The binder, an antibody Fv, covered a surface made of short strands and neighbouring loops, with one helix at its edge. Exposed hydrophobic side chains lay there among polar and acidic ones. The target was a calcineurin-like phosphoesterase domain-containing protein from an unclassified Okeania, and the sequence used may be a single domain of it. All structures and binding effects described here were computed, and none was measured.

Target sequence: MRIVMGHLPFYAVAPTKNKMGDVLAKADELITMLEKYNVHLYISGHHHAYFPGYKGNLKLLYSGALGSGPRTLIGSDLSPRNTLTVVDINLEENQSFYTTYDMNTLAVVDPQELPEKITGINGSVLREKEASLKSKIKS

Starting design: VH: DVQLQESGPSLVKPSQTLSLTCSVTGDSITYSGSSWIRKFPGNRLEYMGYVFLDGDTGYNPSLKSRISITRDTSKNQYYLDLNSVTTEDTATYYCANGIFKYWGQGTLVTVSA VL: DIVLTQSPATLSVTPGNSVSLSCRASQSVSSYLHWYQQKSHESPRLLIKYASIRESGIPSRFRGRGRGTRFRLSINSVETEDFGMYFCQQQYNKQRTFGGGTKLEIK

Predicted starting complex, target first:
Amino acid sequence: MRIVMGHLPFYAVAPTKNKMGDVLAKADELITMLEKYNVHLYISGHHHAYFPGYKGNLKLLYSGALGSGPRTLIGSDLSPRNTLTVVDINLEENQSFYTTYDMNTLAVVDPQELPEKITGINGSVLREKEASLKSKIKS
Amino acid sequence: DVQLQESGPSLVKPSQTLSLTCSVTGDSITYSGSSWIRKFPGNRLEYMGYVFLDGDTGYNPSLKSRISITRDTSKNQYYLDLNSVTTEDTATYYCANGIFKYWGQGTLVTVSA
Amino acid sequence: DIVLTQSPATLSVTPGNSVSLSCRASQSVSSYLHWYQQKSHESPRLLIKYASIRESGIPSRFRGRGRGTRFRLSINSVETEDFGMYFCQQQYNKQRTFGGGTKLEIK
């Protein structure tokens, strides 16, 4: 399983970062390249807003701010959240699952509270399907 | 779905340690935290403390010197220990998850000589 | 220490009428304020999370509003099953406190 980490995301998810310079240029070309090399997951930061996104077969995990400067999501009325994401990997099934915690409440973030689609300057990203967003402790 | 259930003694003598267990069914506690809350006579709720998935704890400052909250993921249980109890610790004790969606049924603990 | 002040302490209402319960925080809790109902001999029940989000299975007659220091819980067309205690609770910055509660009773 291949996991890529980068500073900039492909698509904007925070209103104050919805501009060129805060997203990767040529996002579609880069996503196609990552899919060609069988990359499972791209993890990014910079936007300080948790969003479990995808495009095509590529998972796009936006890592939220753990302890400082959280931002809101485009199209959401929820207050900014500091978050921690735990990623569980099942190598046999080539799957990953996210469990994300709000660091104020220490409760699991309900994925249904997040927008289904976020549209920014560089394109749109869809929220991951519900089944991949819940922690599935089957061991 | 998820169920929490408190268990432990219903009567504790002053100066002893109150020890309660919260048993969780329907989900693993490996990736979750729990809190303890108590309700005094007169319907006042008091948050006591939490344990988080990494074992980190946070306690109500008024209890910090005598409270301990722990967990055992192999038994899927959370524990509350409250040392040096007095009659003022008489309350119904609850365990609850993160934003208190799931609560146990509560257990009344009386502290009396 | 964040103190939550609930008012009124007791609210008498005839079924079918609407009510509004108040919760005031001594300092901002952002939207990290939750509302619970507790009936006699029952555990508390989560109604509204994050000030305004209804928990699954909660009737639409319950509505939460507010941000910062002032919050309200509205119940439109109160039903006989709604009588009991109502508590607000905050979870800002790992701190957690409860309000003193409002008793909703039949007039």

HC and LC denote the binder's heavy and light chains, each numbered sequentially from its first residue rather than by an antibody scheme. In the starting model, the HC lay against target Y101, T105, L106 and A107. The LC met the target loop from D102 to T105, a second loop from D77 to S79, and the acidic pair D110 and E113. Each mutant was compared with the parent, meaning the best design up to that point.

## Mutant 1: LC 96

The first mutation was R to Y at position 96 of the LC, in CDR-L3. The arginine had hydrogen-bonded to the backbone of target N104 and T105.

The result was a large predicted gain, and this mutant became the parent. Tyrosine kept the bond to N104 and gave up the one to T105. New hydrogen bonds appeared elsewhere: HC G33 paired backbone to backbone with target L106, LC K94 reached the backbone of target M103, and the backbone of LC S31 bonded to target S79. A rigid, neutral side chain with a polar tip may have seated the target loop better than a flexible, charged one that was costly to bury.

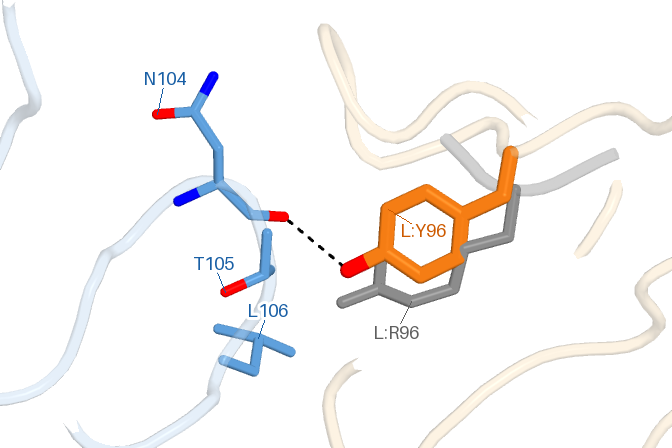
LC R to Y at position 96 is shown beside target N104, T105 and L106, with the old side chain gray, the new one orange and the target's residues blue. These views use one predicted model apiece and draw its polar contacts as dashes; the text counts only contacts that most of the models share.

## Mutant 2: HC 50 and LC 32

Two mutations were combined: Y to S at position 50 of the HC and Y to M at position 32 of the LC. HC Y50, in CDR-H2, had rested against target L106. LC Y32, in CDR-L1, had hydrogen-bonded to target D102 and lain across D102, N104 and T105.

Together they produced a large predicted loss. The complex could not be modelled reliably, so there were no new contacts to read. Serine is much smaller than tyrosine and methionine lacks its hydroxyl, so either could have been responsible.

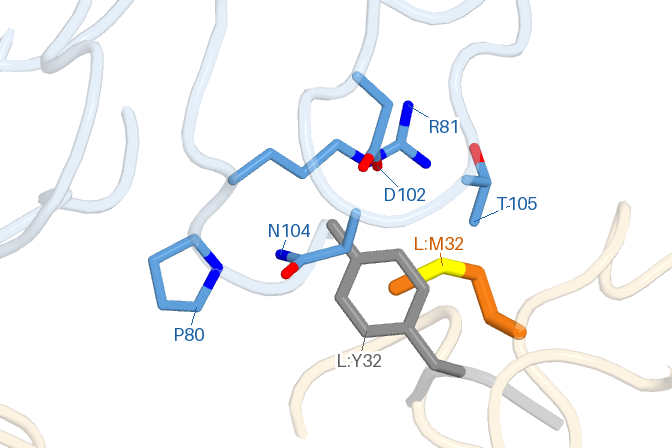
LC Y to M at position 32 is shown near target D102, N104 and T105.

## Mutant 3: LC 96

This mutant carried Y to I at position 96 of the LC, where the tyrosine had bonded to the backbone of target N104.

A large predicted loss followed, and the binder's placement became uncertain. Arginine and tyrosine can both donate a hydrogen bond at the end of a long side chain, whereas isoleucine is shorter and nonpolar. The position therefore seemed to need reach and a polar tip, which hydrophobic bulk could not replace.

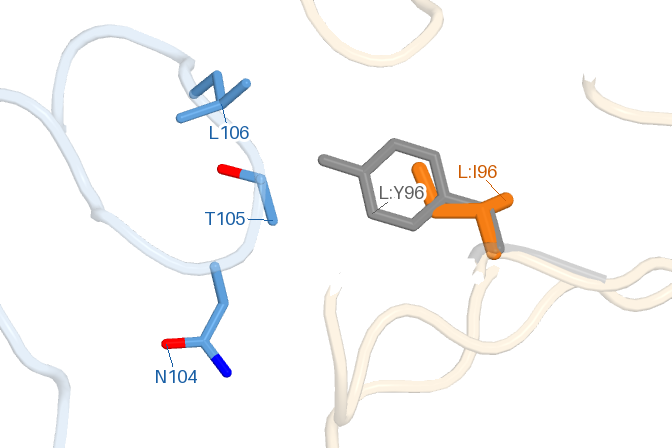
LC Y to I at position 96 is shown with target N104, T105 and L106, the mutant laid onto the parent's pose.

## Mutant 4: HC 31

In CDR-H1, the mutation was Y to N at position 31 of the HC. In the parent, this tyrosine had leaned on target V108.

Predicted binding was essentially unchanged, and the parent was kept. Asparagine formed a hydrogen bond to target K134, while the backbone of LC S31 lost its bond to target S79. The ring was apparently dispensable, or else the new polar contact made up for it.

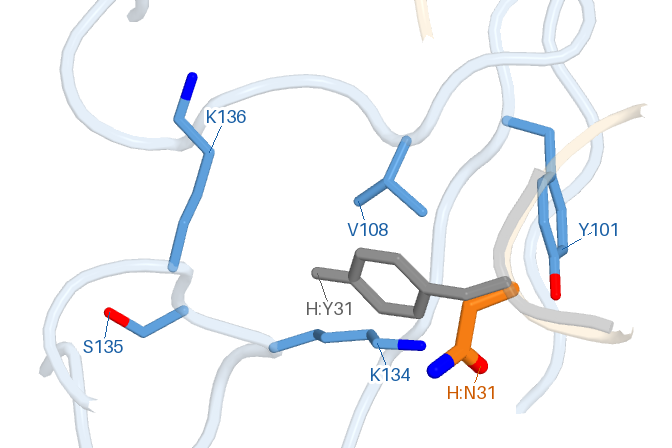
HC Y to N at position 31 is shown with target Y101, V108 and K134.

## Mutant 5: HC 31

The same tyrosine, still against target V108, was next stripped of its hydroxyl by Y to F at position 31 of the HC.

There was no clear predicted gain or loss, so the parent stayed. Phenylalanine touched target I137 and HC S32 settled against target A107, but LC I53 lost contact with target E113. Three different side chains had now fared alike while finding different partners, which suggested a tolerant position at the rim of the interface.

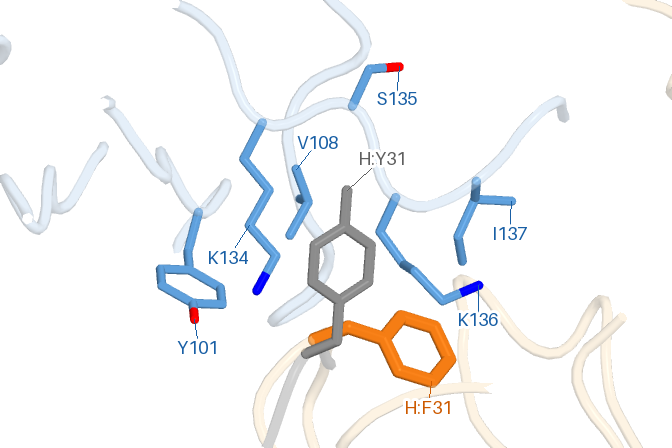
HC Y to F at position 31 is shown with target Y101, V108 and I137.

## Mutant 6: HC 33

The mutation was G to Y at position 33 of the HC, also in CDR-H1. The glycine had made a backbone-to-backbone hydrogen bond with target L106.

This gave a predicted loss. The binder took up a different pose, in which the tyrosine bonded to the backbone of target P70 and lay against target P80. There was probably no room for a ring so close to L106, and the contacts in the new pose did not compensate.

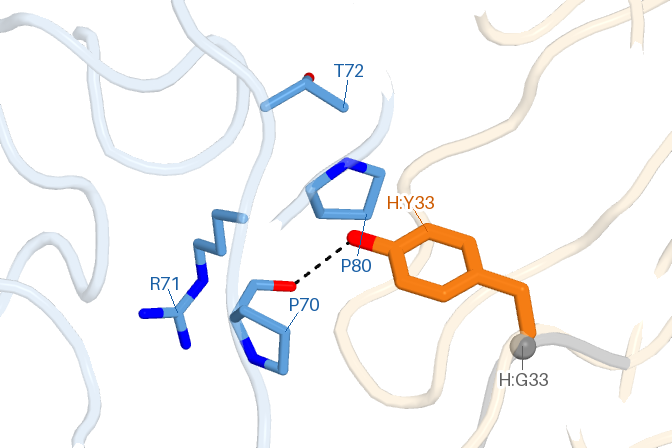
HC G to Y at position 33 is shown near target P70 and P80, with the parent laid onto the new pose.

## Mutant 7: HC 52

In CDR-H2, F to W at position 52 of the HC enlarged a ring that had covered target Y101, M103 and L106.

The prediction stayed about level, and the mutation was not carried forward. Tryptophan covered the same residues, while the bond from the LC S31 backbone to target S79 disappeared. This hydrophobic patch seemed to accept a larger aromatic group without rewarding it.

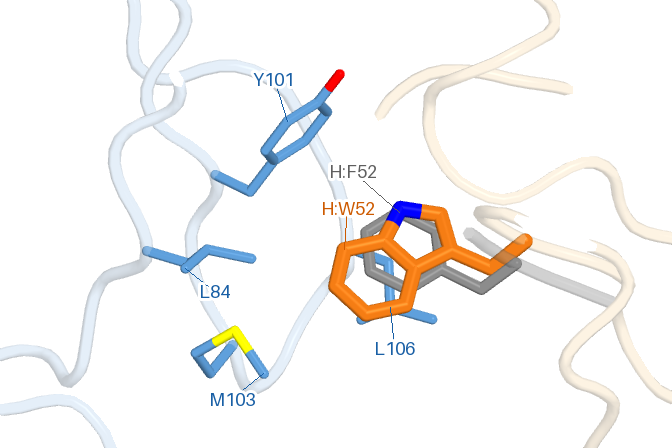
HC F to W at position 52 is shown against target Y101, M103 and L106.

## Mutant 8: HC 50

Here the only mutation was Y to R at position 50 of the HC. The tyrosine had sat against target L106.

The outcome was a predicted loss. The pose changed, and the arginine found no lasting partner on the target. A charged group is a poor match for a leucine side chain, so the tyrosine had probably contributed through its nonpolar face. That reading also fitted mutant 2, although serine was never tested alone.

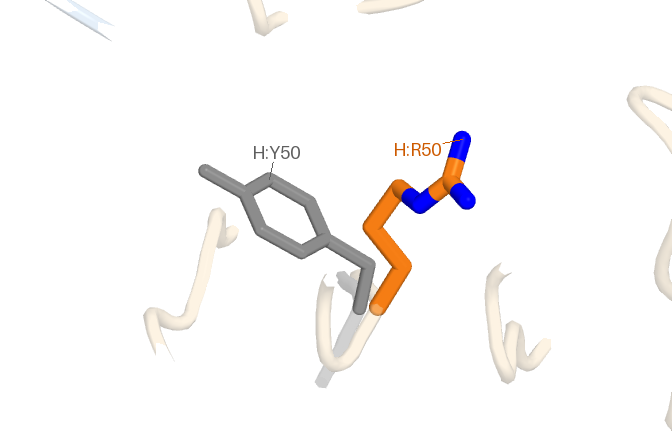
HC Y to R at position 50 is shown with the parent laid onto the new pose and no target residue near enough to draw.

## Mutant 9: HC 33 and HC 56

This mutant paired G to A at position 33 with D to N at position 56, both in the HC. G33 had shared a backbone hydrogen bond with target L106, whereas D56, in CDR-H2, had made no persistent contact with the target.

The pair brought a predicted gain and was carried forward in the new parent. A33 now touched L106 through packing in place of the hydrogen bond, and N56 remained clear of the target. The backbone bond from LC S31 to target S79 was lost. A methyl group may have filled a space too small for tyrosine, but removing a negative charge could also have helped, and neither mutation was tested alone.

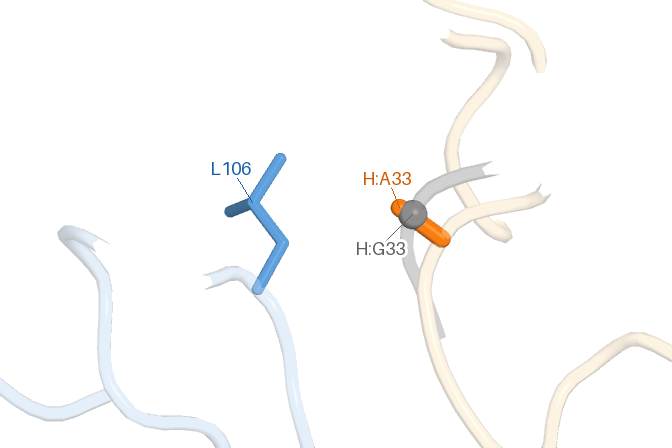
HC G to A at position 33 is shown next to target L106.

## Mutant 10: HC 52

The next mutation was F to L at position 52 of the HC. In the new parent, the phenylalanine had contacted target Y101 and L106.

It caused a large predicted loss. Leucine only grazed L106, and neighbouring HC L53 came away from target Y101. LC S30 lost its hydrogen bond to target S79, and LC Y50 exchanged its bond to target T105 for one to D102. Leucine is hydrophobic but lacks the broad face of phenylalanine or tryptophan, which seemed necessary to span the patch and steady the rest of the interface.

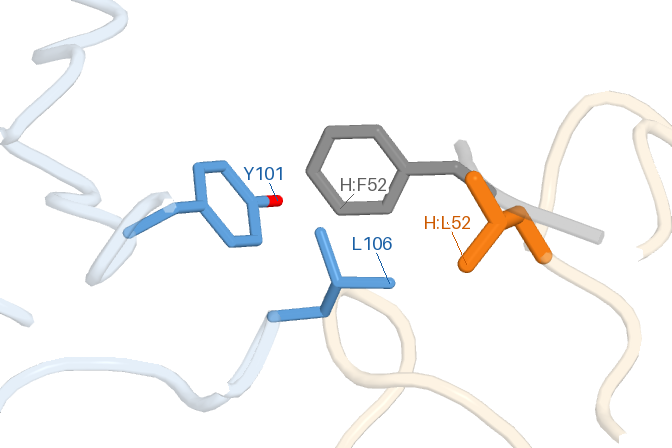
HC F to L at position 52 is shown with target Y101 and L106.

## Mutant 11: LC 31

In CDR-L1, S to Y at position 31 of the LC replaced a serine that had hydrogen-bonded to target S79.

The predicted loss was large. Tyrosine lay against S79 and bonded to its backbone, while LC S30 lost its own bond to that residue. These contacts alone did not explain so large an effect. Possibly the ring crowded a spot where the two loops approached closely.

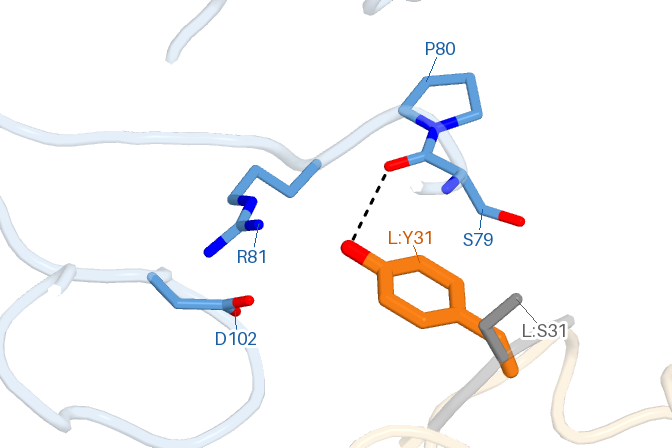
LC S to Y at position 31 is shown near target S79, P80 and R81.

## Mutant 12: HC 28 and HC 52

Two HC mutations were made together, S to M at position 28 and F to Y at position 52. S28, in CDR-H1, had lacked a stable target contact, while F52 had lain on target Y101 and L106.

The combination ended in a large predicted loss. The binder moved to another pose, with Y52 against target P80 and M28 still without a partner. An added hydroxyl may have been unwelcome on the hydrophobic patch, though an effect of the methionine could not be excluded.

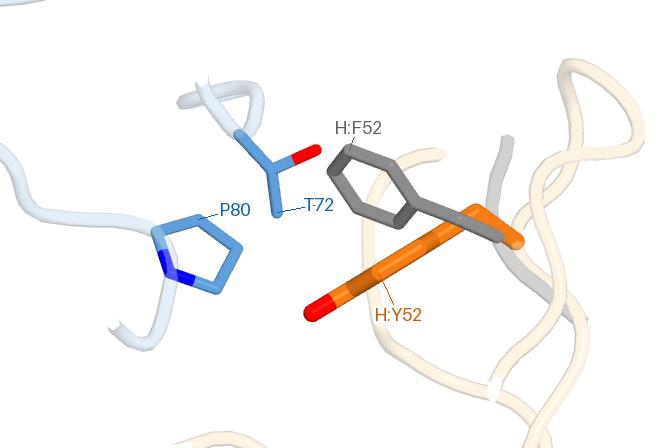
HC F to Y at position 52 is shown near target T72 and P80, with the parent laid onto the new pose.

## Mutant 13: LC 50

The mutation was Y to R at position 50 of the LC, in CDR-L2. The tyrosine had both pressed against target T105 and hydrogen-bonded to it.

Predicted binding suffered a large loss, and no dependable pose emerged. Although target D102 and E113 offered negative charge nearby, arginine would also have sat near target R81 and directly beside LC K49. Crowded positive charge, the missing ring, or both may have been the cause.

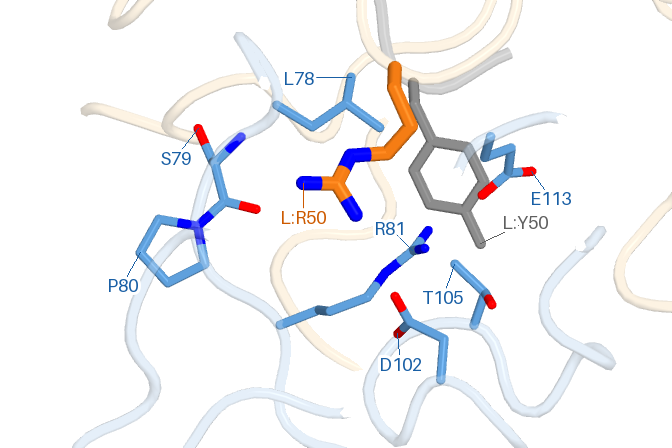
LC Y to R at position 50 is shown among target R81, D102, T105 and E113, the mutant laid onto the parent's pose.

## Mutant 14: HC 52

This mutant carried F to V at position 52 of the HC, removing the ring that had lain over target Y101 and L106.

The change led to a large predicted loss. Valine made no sustained contact with the target. HC L53 left target Y101, and the bonds from LC S30 to target S79 and from LC Y50 to target T105 were lost. HC Y31 picked up target Y101 and I137, and HC S32 bonded to the backbone of target V108, but these did not make up the difference. As with leucine, the side chain was probably too small for the patch.

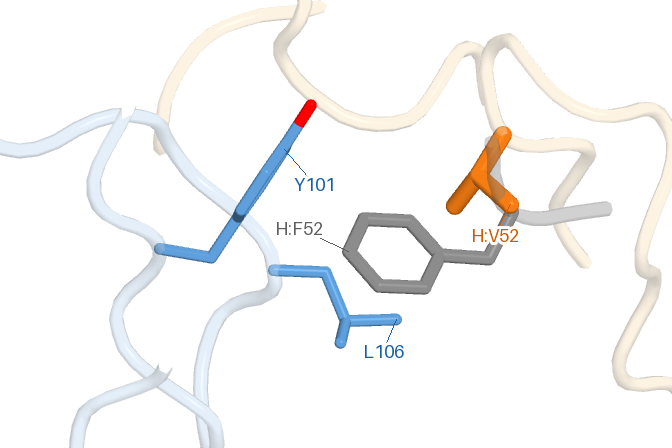
HC F to V at position 52 is shown with target Y101 and L106.

## Mutant 15: HC 52 and LC 32

The mutations were F to Y at position 52 of the HC and Y to K at position 32 of the LC. HC F52 had touched target Y101 and L106. LC Y32 had bonded to target D102 and covered D102, N104 and T105.

A large predicted loss resulted, with no trustworthy model of the complex. Lysine could in principle pair with D102, but it offers no flat surface to lay across the loop. Both positions had featured in earlier double mutants with large predicted losses, and again the blame could not be assigned.

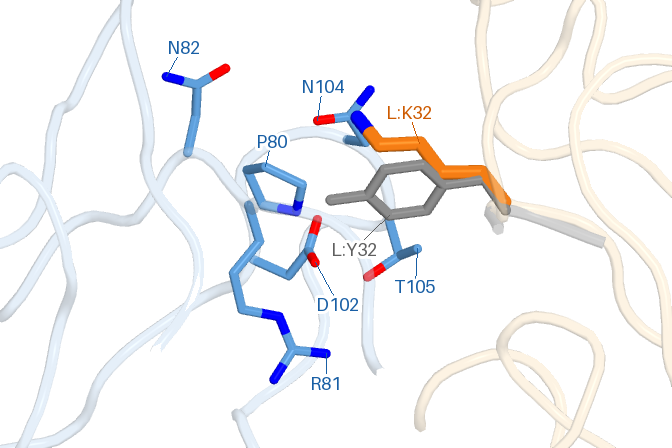
LC Y to K at position 32 is shown near target D102, N104 and T105, the mutant laid onto the parent's pose.

## Mutant 16: LC 30

In CDR-L1, S to G at position 30 of the LC removed a side chain that had hydrogen-bonded to target S79.

This yielded a predicted gain, and the mutant became the parent. Glycine made only faint contact with S79, and LC R67 also lost its hydrogen bond to that residue. However, LC S31 gained bonds to S79, through its own backbone and to the target's backbone, and HC I99 came against target T105. Glycine's small size and backbone freedom may have let the loop settle with S31 better placed.

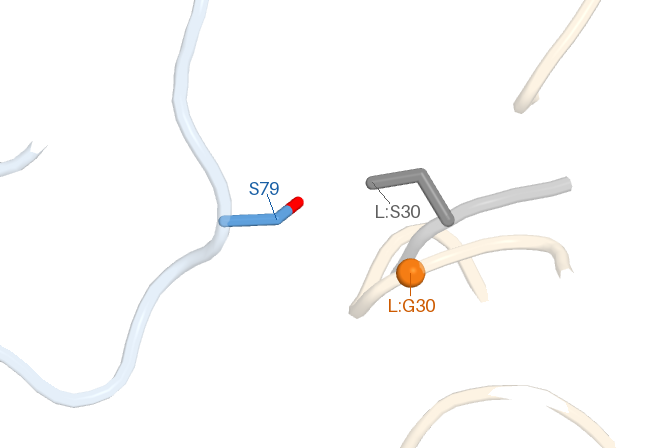
LC S to G at position 30 is shown beside target S79.

## The best design

Mutant 16 was the best design overall, with a large predicted gain over the start and a confidently modelled interface. It carried R to Y at position 96 and S to G at position 30 of the LC, with G to A at position 33 and D to N at position 56 of the HC.

Final design: VH: DVQLQESGPSLVKPSQTLSLTCSVTGDSITYSASSWIRKFPGNRLEYMGYVFLDGNTGYNPSLKSRISITRDTSKNQYYLDLNSVTTEDTATYYCANGIFKYWGQGTLVTVSA VL: DIVLTQSPATLSVTPGNSVSLSCRASQSVGSYLHWYQQKSHESPRLLIKYASIRESGIPSRFRGRGRGTRFRLSINSVETEDFGMYFCQQQYNKQYTFGGGTKLEIK

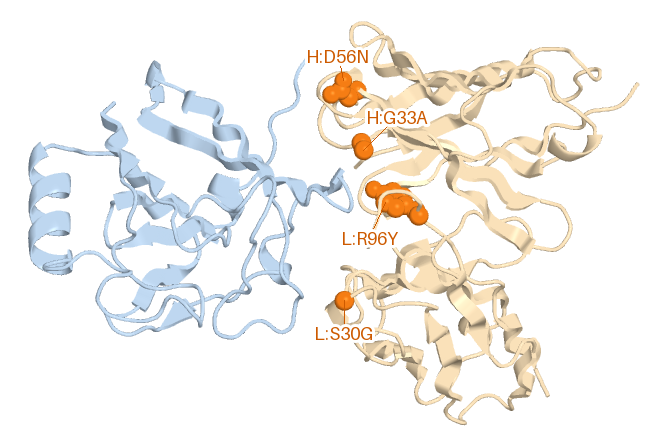
The whole final complex is shown with the target pale blue, the binder pale orange and the side chains that differ from the start as orange spheres.

## What the predictions favored

On the hydrophobic patch of target Y101, M103 and L106, the predictions favored a large aromatic side chain at HC 52, either phenylalanine or tryptophan. Tyrosine was preferred to arginine at HC 50. HC 33 suited a small residue, with alanine favored in combination with HC N56, while HC 31 tolerated every residue tried.

Around the target loop from D102 to T105, they favored tyrosines that combined a ring with a hydrogen bond: LC Y96 to the N104 backbone and LC Y50 to T105. LC Y32 played a similar part at D102, though it was only replaced in double mutants. Beside target S79, small residues did best, with glycine at LC 30 and serine at LC 31. LC K49 formed salt bridges with target D110 and E113 in both the starting and final models, but was never varied.

The predictions disfavored smaller aliphatic side chains at HC 52 and LC 96, bulky rings at HC 33 and LC 31, and arginine in place of tyrosine at HC 50, LC 50 or LC 96.